# Side-chain swaps in a nanobody against a bacterial sugar transferase

Our target was a bacterial enzyme, undecaprenyl-phosphate 4-deoxy-4-formamido-L-arabinose transferase. The site we will look at combined helical surface, a short stretch of strand and several loops.

Target: MPEDSASWYPELLSIVIPCFNEEATLGQVLDRVRSAPPVDMHRQIIVVDDGSTDASVAIAEAVPSDATTRIEVIRQPSNQGKGAAVRAGLARAQGDLVIIQDADLEYDPDDYPALLAPFSDPEVHVVYGSRILGSRNSSYWQYYWGGRLVTFVANLLYGSHLTDEPTCYKVFRRELIQSIPLEAVGFEFCPEVTAKLLRRRIPIHEVPIRYHPRSFEEGKKISWRDGLIAIKTLWRHRWS

Starting nanobody: EVQLVESGGGLVQAGGSLRLSCVASGISFRPSFTAWYRQPPGNERDWVATIGDKKIFYADSVKGRFTVSRDNAKNTLYLQMNSLEPEDTATYYCWDNRKMIWGQGTLVTVSS

In silico complex, binder last:
């Protein structure tokens, strides 16, 4: 017999959704996450509200739990940053695997099976979804100069071969990620976790994913500043 | 140099079958994760199936109709597609996790 084919995916997936003033998209994100394949997989959805002043919390709290899906809402006392929100969600995660899911429509939960499949190998502990591997869109290129530089710096400093370090779609075995001390409060969460994984010589696997960026005018000019912070974070953790 | 070359695409009637092949050179498929993706006309690439060391995973839309197998001696990945439907029309790509590379693709057209 193929051994325990009933356990080819995790018994429980924890989905951490940091949220700050996303009333326009959060409801749709939650609908997609609840219905994402595999359809019979149990999931713990942890929405971490980072001090929203719009209807975000009300939207999250209105979504019912059911037999396979539990919705939890954590309310931060004020806006403390995306990294702090993610860390709060990671601390509450109870699933075998944990994924980070932004509260916008840029990342597609239909990619979950591709992201989860490598974990059938017990030696796989970390999978990133690579937007670079999955896309050839020219507007994608415009958003990615900073991300490509950050990824290049990570590869140079740590001897790795990543293609998309800043990706939101990072999947971890829960016990692993909870065992890594993280201190980031803002966007430097991504480079911090990557640096600490690479310092521990934990392989990071990548799979192609879809990415639906907002229009160019919705892109932030401050992404350049975020790139500099990411590089500083990678440098800082190389030696500690 | 590492290359992946897909073949076996073509035109087939709905309900028909095709078998796709992906031949690797410069890398062994084992022990690596390899996958089939497809890109329907005018759409983004969709994940179809992944074969790892011990288990094979399928997208819900193809489960029960498509079968992946691997011949390590020939360094070839196969995708057997049965009960084809018009929505299966796409360019099918082989992808290798170890080297993070794509093949050139092979077109499958399913007519109603």

Every structure and outcome here came from a computer prediction, with nothing measured at the bench. Numbering ran sequentially along each chain, without an antibody scheme. Each trial made swaps in the running best, beginning with a nanobody that the calculation could not place reliably.

## Trial 1: W95L + N97Y

Predicted affinity decreased with W95L + N97Y. These CDR3 swaps removed one aromatic side chain and added another. The pose stayed uncertain, so no contact could explain the decline, and we kept the starting design.

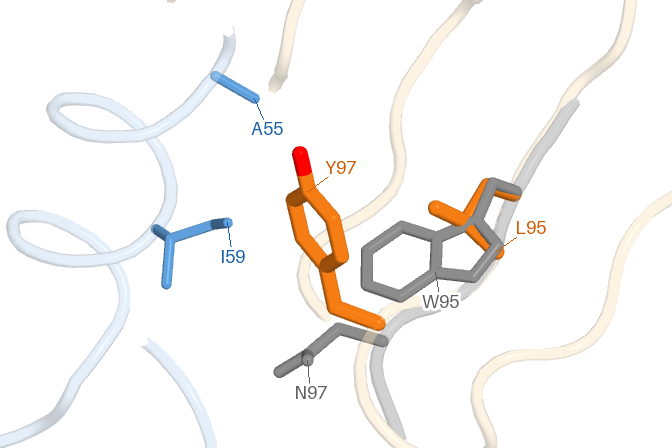
N97Y + W95L near target A55 and I59, with the old binder overlaid on the new pose, old side chains gray, new ones orange and target residues blue. Each close-up shows one of several predicted models, with close polar atoms joined by dashes; the text follows the consensus of the predictions, so the two can differ.

## Trial 2: F57R + M100K

F57R + M100K was predicted to strengthen binding greatly. A well-defined pose emerged. In CDR2, R57 lay against target W8, Y9 and A117 and hydrogen-bonded to the W8 backbone. In CDR3, K100 touched target L133, formed a salt bridge with E206 and hydrogen-bonded to the H161 backbone.

Both side chains offered a long nonpolar stem with a charged tip, which plausibly suited these mixed surfaces. The pair became the running best, with the credit undivided.

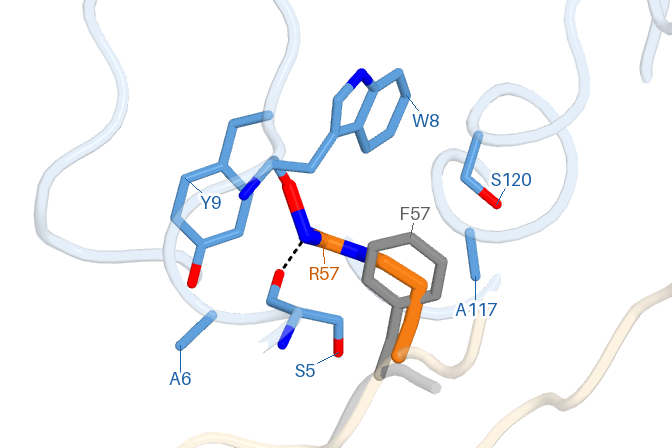
F57R beside target W8, Y9 and A117.

## Trial 3: R57Y + K100G

The calculation strongly disfavored R57Y + K100G. With both positive charges gone, the pose became uncertain again. Glycine had no side chain to reach target E206, though tyrosine may have shared the blame.

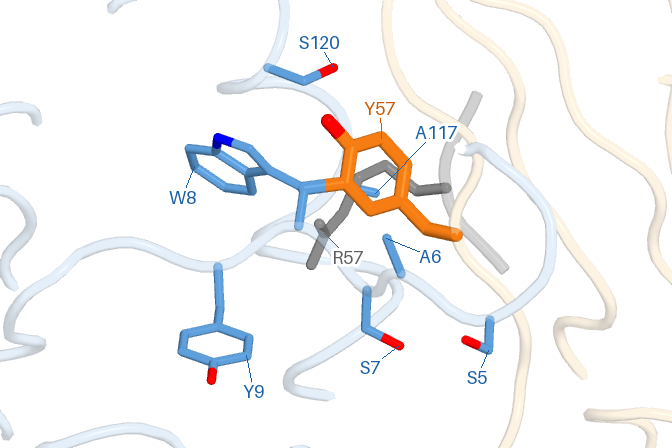
R57Y with target W8, Y9, A117 and S120.

## Trial 4: I56W + R57N

I56W + R57N underperformed badly in silico. Binder position 56 traded target P2 for D4, and binder Y58 gained a backbone hydrogen bond with target S7. The shorter N57 kept the hydrogen bond to target W8 and contact with A117, but no longer rested against W8 or Y9. Keeping that bond was evidently not enough.

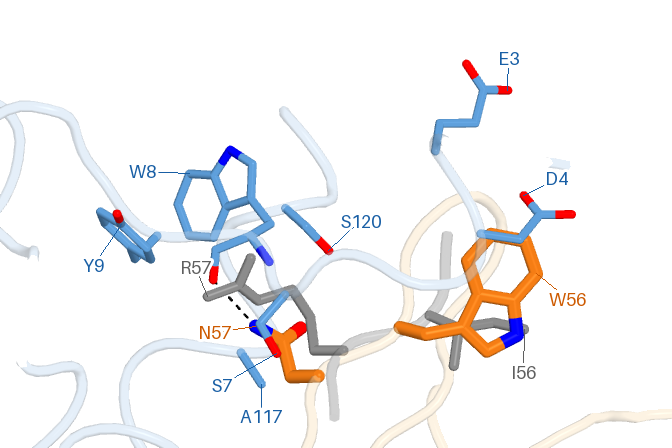
R57N + I56W near target D4, W8 and A117.

## Trial 5: T50S + R57L

T50S + R57L was expected to reduce affinity sharply. Both original CDR2 residues had touched target A117. With a methyl group removed from one and the charged tip from the other, no reliable pose remained.

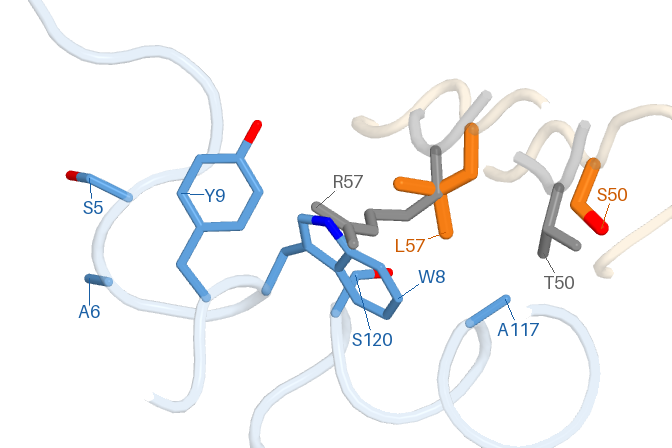
R57L + T50S near target W8, Y9 and A117.

## Trial 6: K55N + R57W

Predicted affinity fell steeply with K55N + R57W. Binder K55 had rested against target S120, and R57 against W8, Y9 and A117. Replacing these flexible, positive side chains with an amide and a bulky ring system left the placement unresolved.

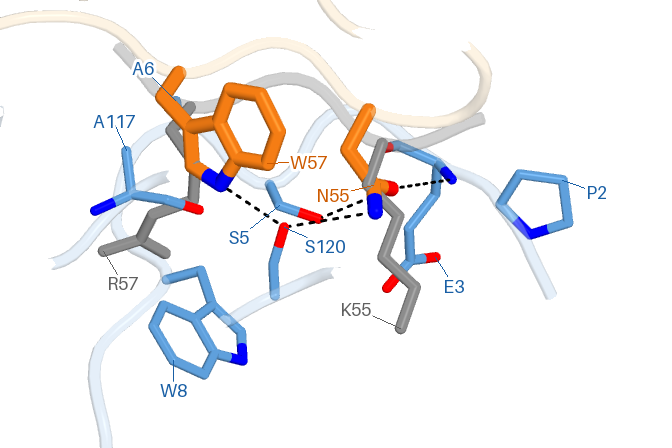
R57W + K55N near target W8, A117 and S120.

## Trial 7: F33N + I56N

F33N + I56N was heavily disfavored by the calculation. In CDR1, F33 had covered target P118, D121 and V124, whereas asparagine only grazed H205. Binder position 56 let go of target P2. The pose shifted, separating binder E44, R45 and K55 from target H212, R136 and S120. Small amides probably made poor substitutes for these hydrophobic groups.

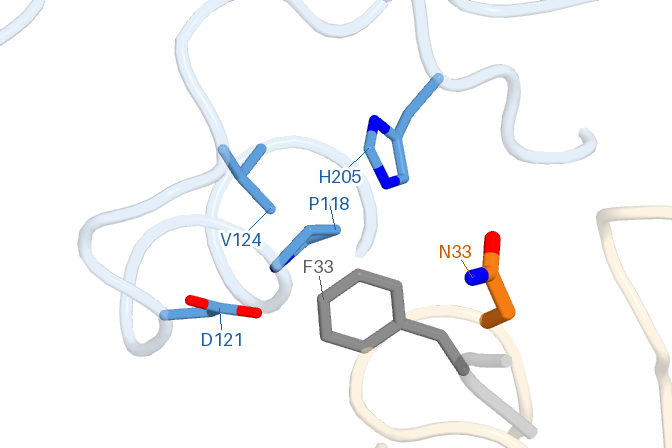
F33N with target P118, D121, V124 and H205.

## Trial 8: F33Y + K100R

F33Y + K100R was predicted to weaken binding greatly. Binder Y33 hydrogen-bonded to the backbones of target P118 and D121, but lost the close fit against D121 and V124. Binder R100 retained the lysine's interactions and also leaned on target H161. The contacts did not explain so large a decline from two conservative swaps.

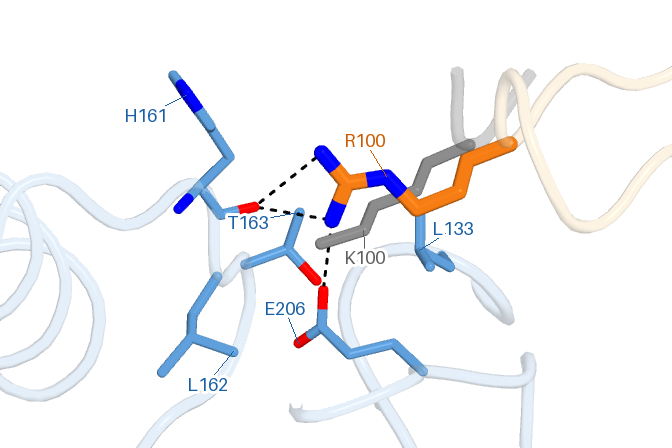
K100R beside target L133, H161 and E206.

## Trial 9: G52T

Predicted affinity increased with G52T. The CDR2 glycine had made no lasting contact, while threonine reached target D121. Binder W95 also gained contact with target E206. The added side chain may have filled a gap or steadied the loop, and it joined the running best.

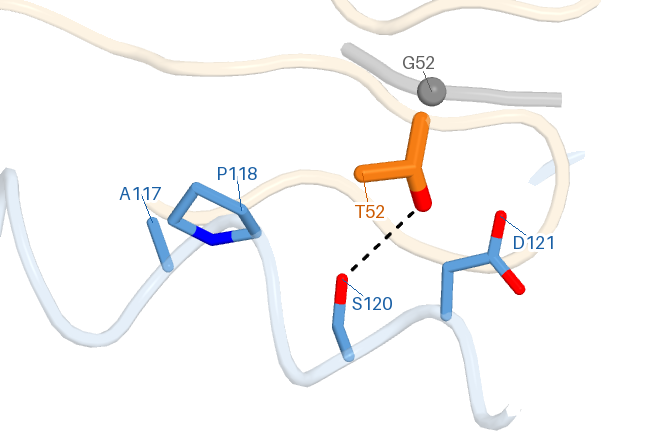
G52T beside target P118 and D121.

## Trial 10: D53R + N97S

D53R + N97S outperformed the running best in silico. Binder D53 had no persistent partner, but arginine formed salt bridges with target D121 and E123. Binder T52 now touched target P118, while S97 gave up the asparagine's hydrogen bond to target H205. Reversing the charge beside an acidic patch offered a plausible explanation, although neither swap was tried alone. We carried both forward.

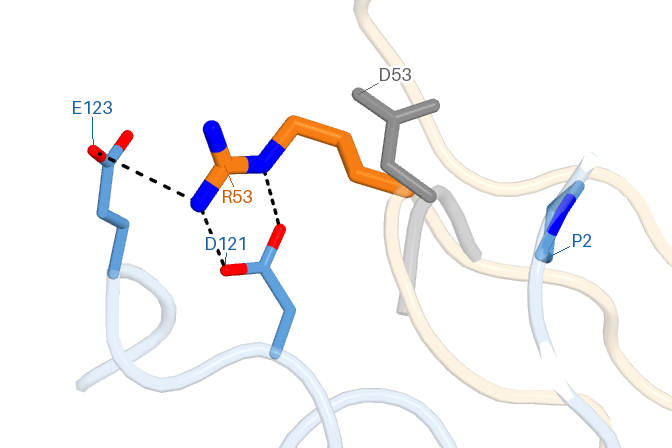
D53R beside target D121 and E123.

## Trial 11: F33I + R57T

F33I + R57T was expected to reduce affinity. By now binder F33 sat against target P118, H205 and V207, and R57 against W8, A117 and S120. Isoleucine merely brushed target P118, V124 and H205, and threonine kept only A117. Both replacements seemed to lack reach.

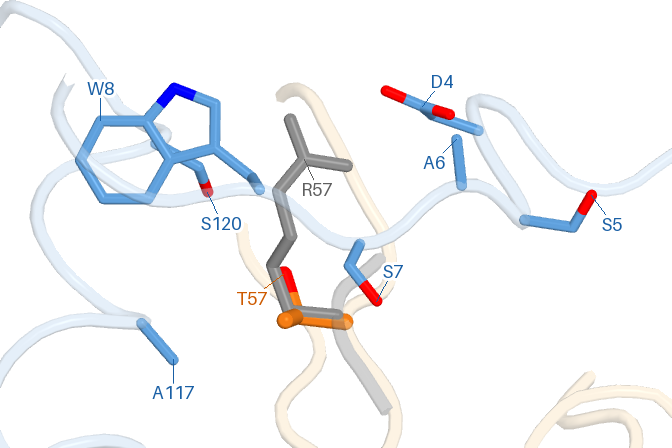
R57T with target W8, A117 and S120.

## Trial 12: R57K

R57K left predicted affinity essentially unchanged. Lysine kept target A117 and S120 and exchanged W8 for Y9, suggesting that either long, positive side chain could serve. Arginine stayed in the running best.

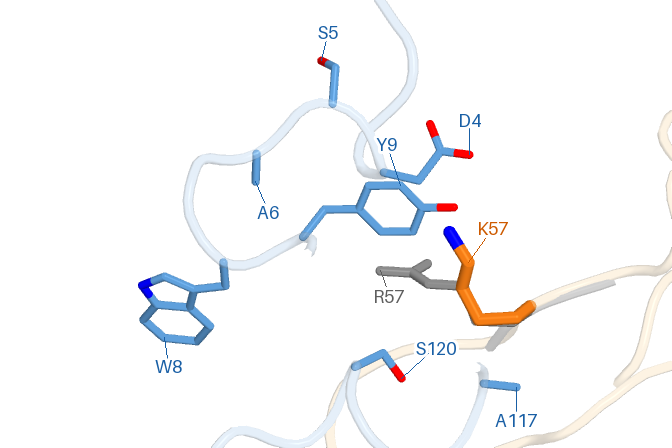
R57K with target W8, Y9, A117 and S120.

## Trial 13: R53K

R53K performed about equally well in silico. Lysine preserved the salt bridge to target E123 and still touched D121, though without bridging to it. A positive charge here apparently sufficed, but we again retained arginine.

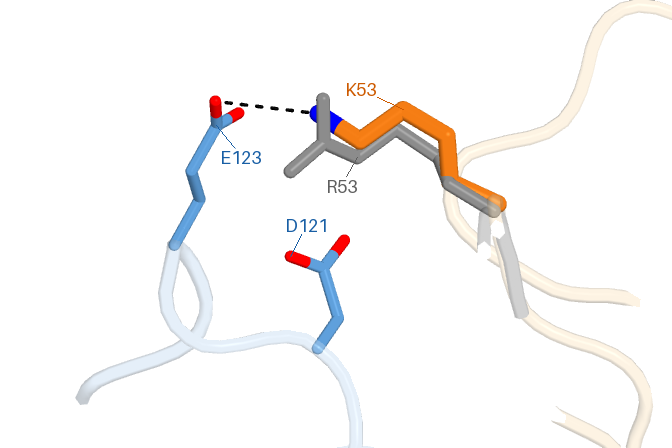
R53K beside target D121 and E123.

## Trial 14: F33V + K55L

The calculation disfavored F33V + K55L. Binder V33 held target P118 and H205 but lost V207. Binder L55 kept target S120 and added W8 and Y9, while binder K100 gained a hydrogen bond to the target I204 backbone. These additions perhaps could not offset the missing ring or charge.

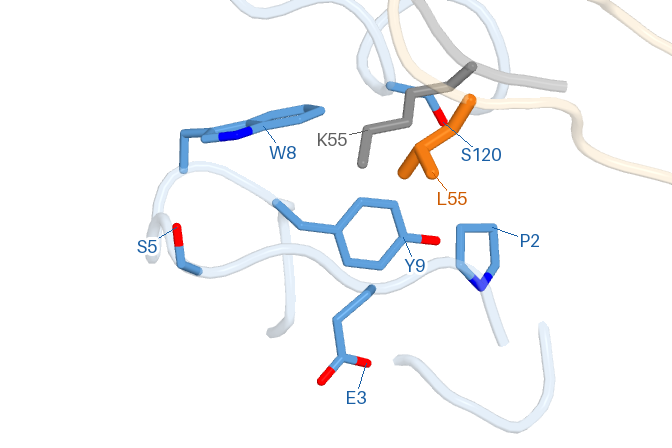
K55L near target W8, Y9 and S120.

## Trial 15: R57I + W95T

R57I + W95T was predicted to weaken binding substantially. Binder I57 kept the arginine's partners, but T95 abandoned target E206, V207 and P208, which tryptophan had spanned. Binder F33 also lost target V207, and binder K100 its hydrogen bond to target H161.

New hydrogen bonds from binder I56 and Y58 to the target's N-terminal loop did not compensate. Uncovering the strand was a likely cost, though the lost charge could also have mattered.

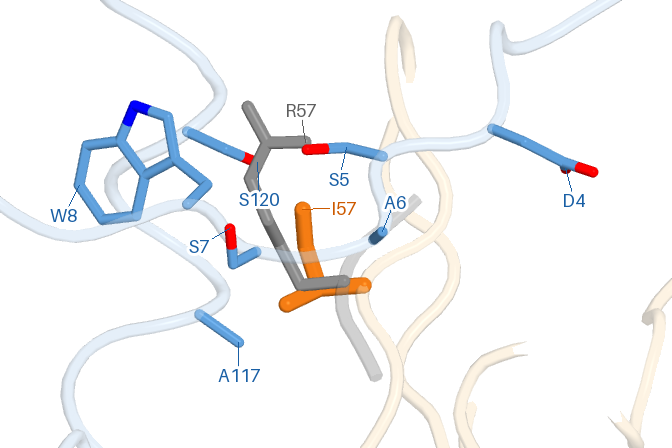
R57I with target W8, A117 and S120.

## Trial 16: R53N + K100S

Predicted affinity dropped markedly with R53N + K100S. Binder N53 hydrogen-bonded to target D121 in place of the salt bridges, and S100 kept target L133 while losing E206 and H161. Binder R57 left target W8 and hydrogen-bonded to S120. Short, neutral groups seemed inadequate at one or both acidic patches.

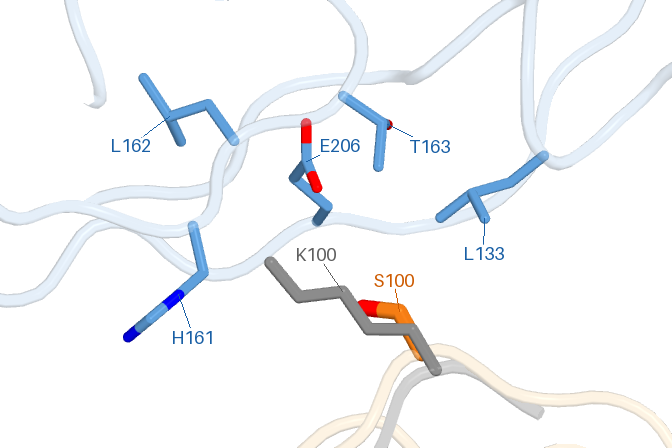
K100S with target L133, H161 and E206.

## Trial 17: K55W + R57L

K55W + R57L underperformed by a wide margin in silico. Binder W55 added target E3 and S5 to its S120 contact, and L57 lay against target W8, Y9 and A117. Binder I56 gained backbone hydrogen bonds with target E3 and S5, while binder T52 lost target P118. These contacts left the size of the decline unexplained, though removing two positive charges may have contributed.

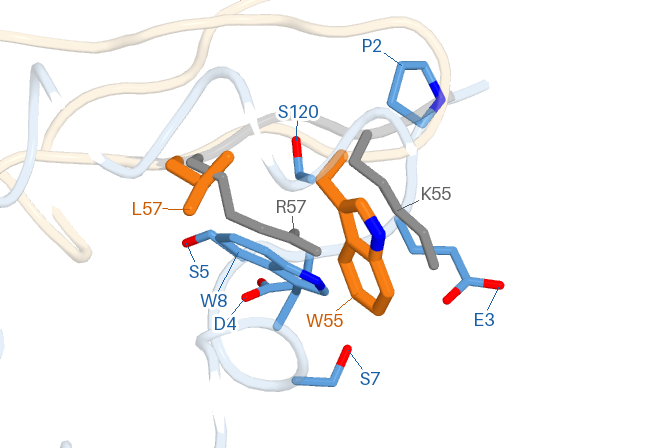
R57L + K55W near target E3, S5, W8 and S120.

## What this target wants from a binder

The best design came from trial 10 and carried G52T + D53R + F57R + N97S + M100K. It had a confidently modelled interface and far outperformed the start in silico.

Final nanobody: EVQLVESGGGLVQAGGSLRLSCVASGISFRPSFTAWYRQPPGNERDWVATITRKKIRYADSVKGRFTVSRDNAKNTLYLQMNSLEPEDTATYYCWDSRKKIWGQGTLVTVSS

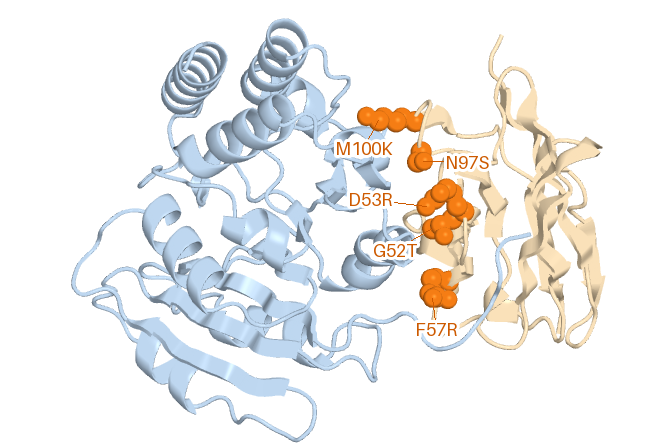
The final complex, with the target pale blue, the binder pale orange and side chains that differ from the start as orange spheres.

The predictions favored long, positive side chains at three binder positions: 53 facing target D121 and E123, 57 along W8, A117 and S120, and 100 beside E206. Lysine matched arginine at 53 and 57, whereas arginine at 100 appeared only in a disfavored pair. At binder position 52, threonine was favored over glycine.

Aromatic binder residues supplied broad contact, F33 against target P118, H205 and V207, and W95 across E206 to P208. The framework also took part, though it was never varied: W47 met the target helix at P113, A114 and A117, Y37 and W102 touched target P208, and D46 formed a salt bridge with target R210.

The calculations argued against shrinking the aromatics at 33 and 95 or neutralizing the positive residues at 53, 55, 57 and 100, although that evidence came from paired swaps. Extra contacts with the target's N-terminal loop did not rescue such designs in silico.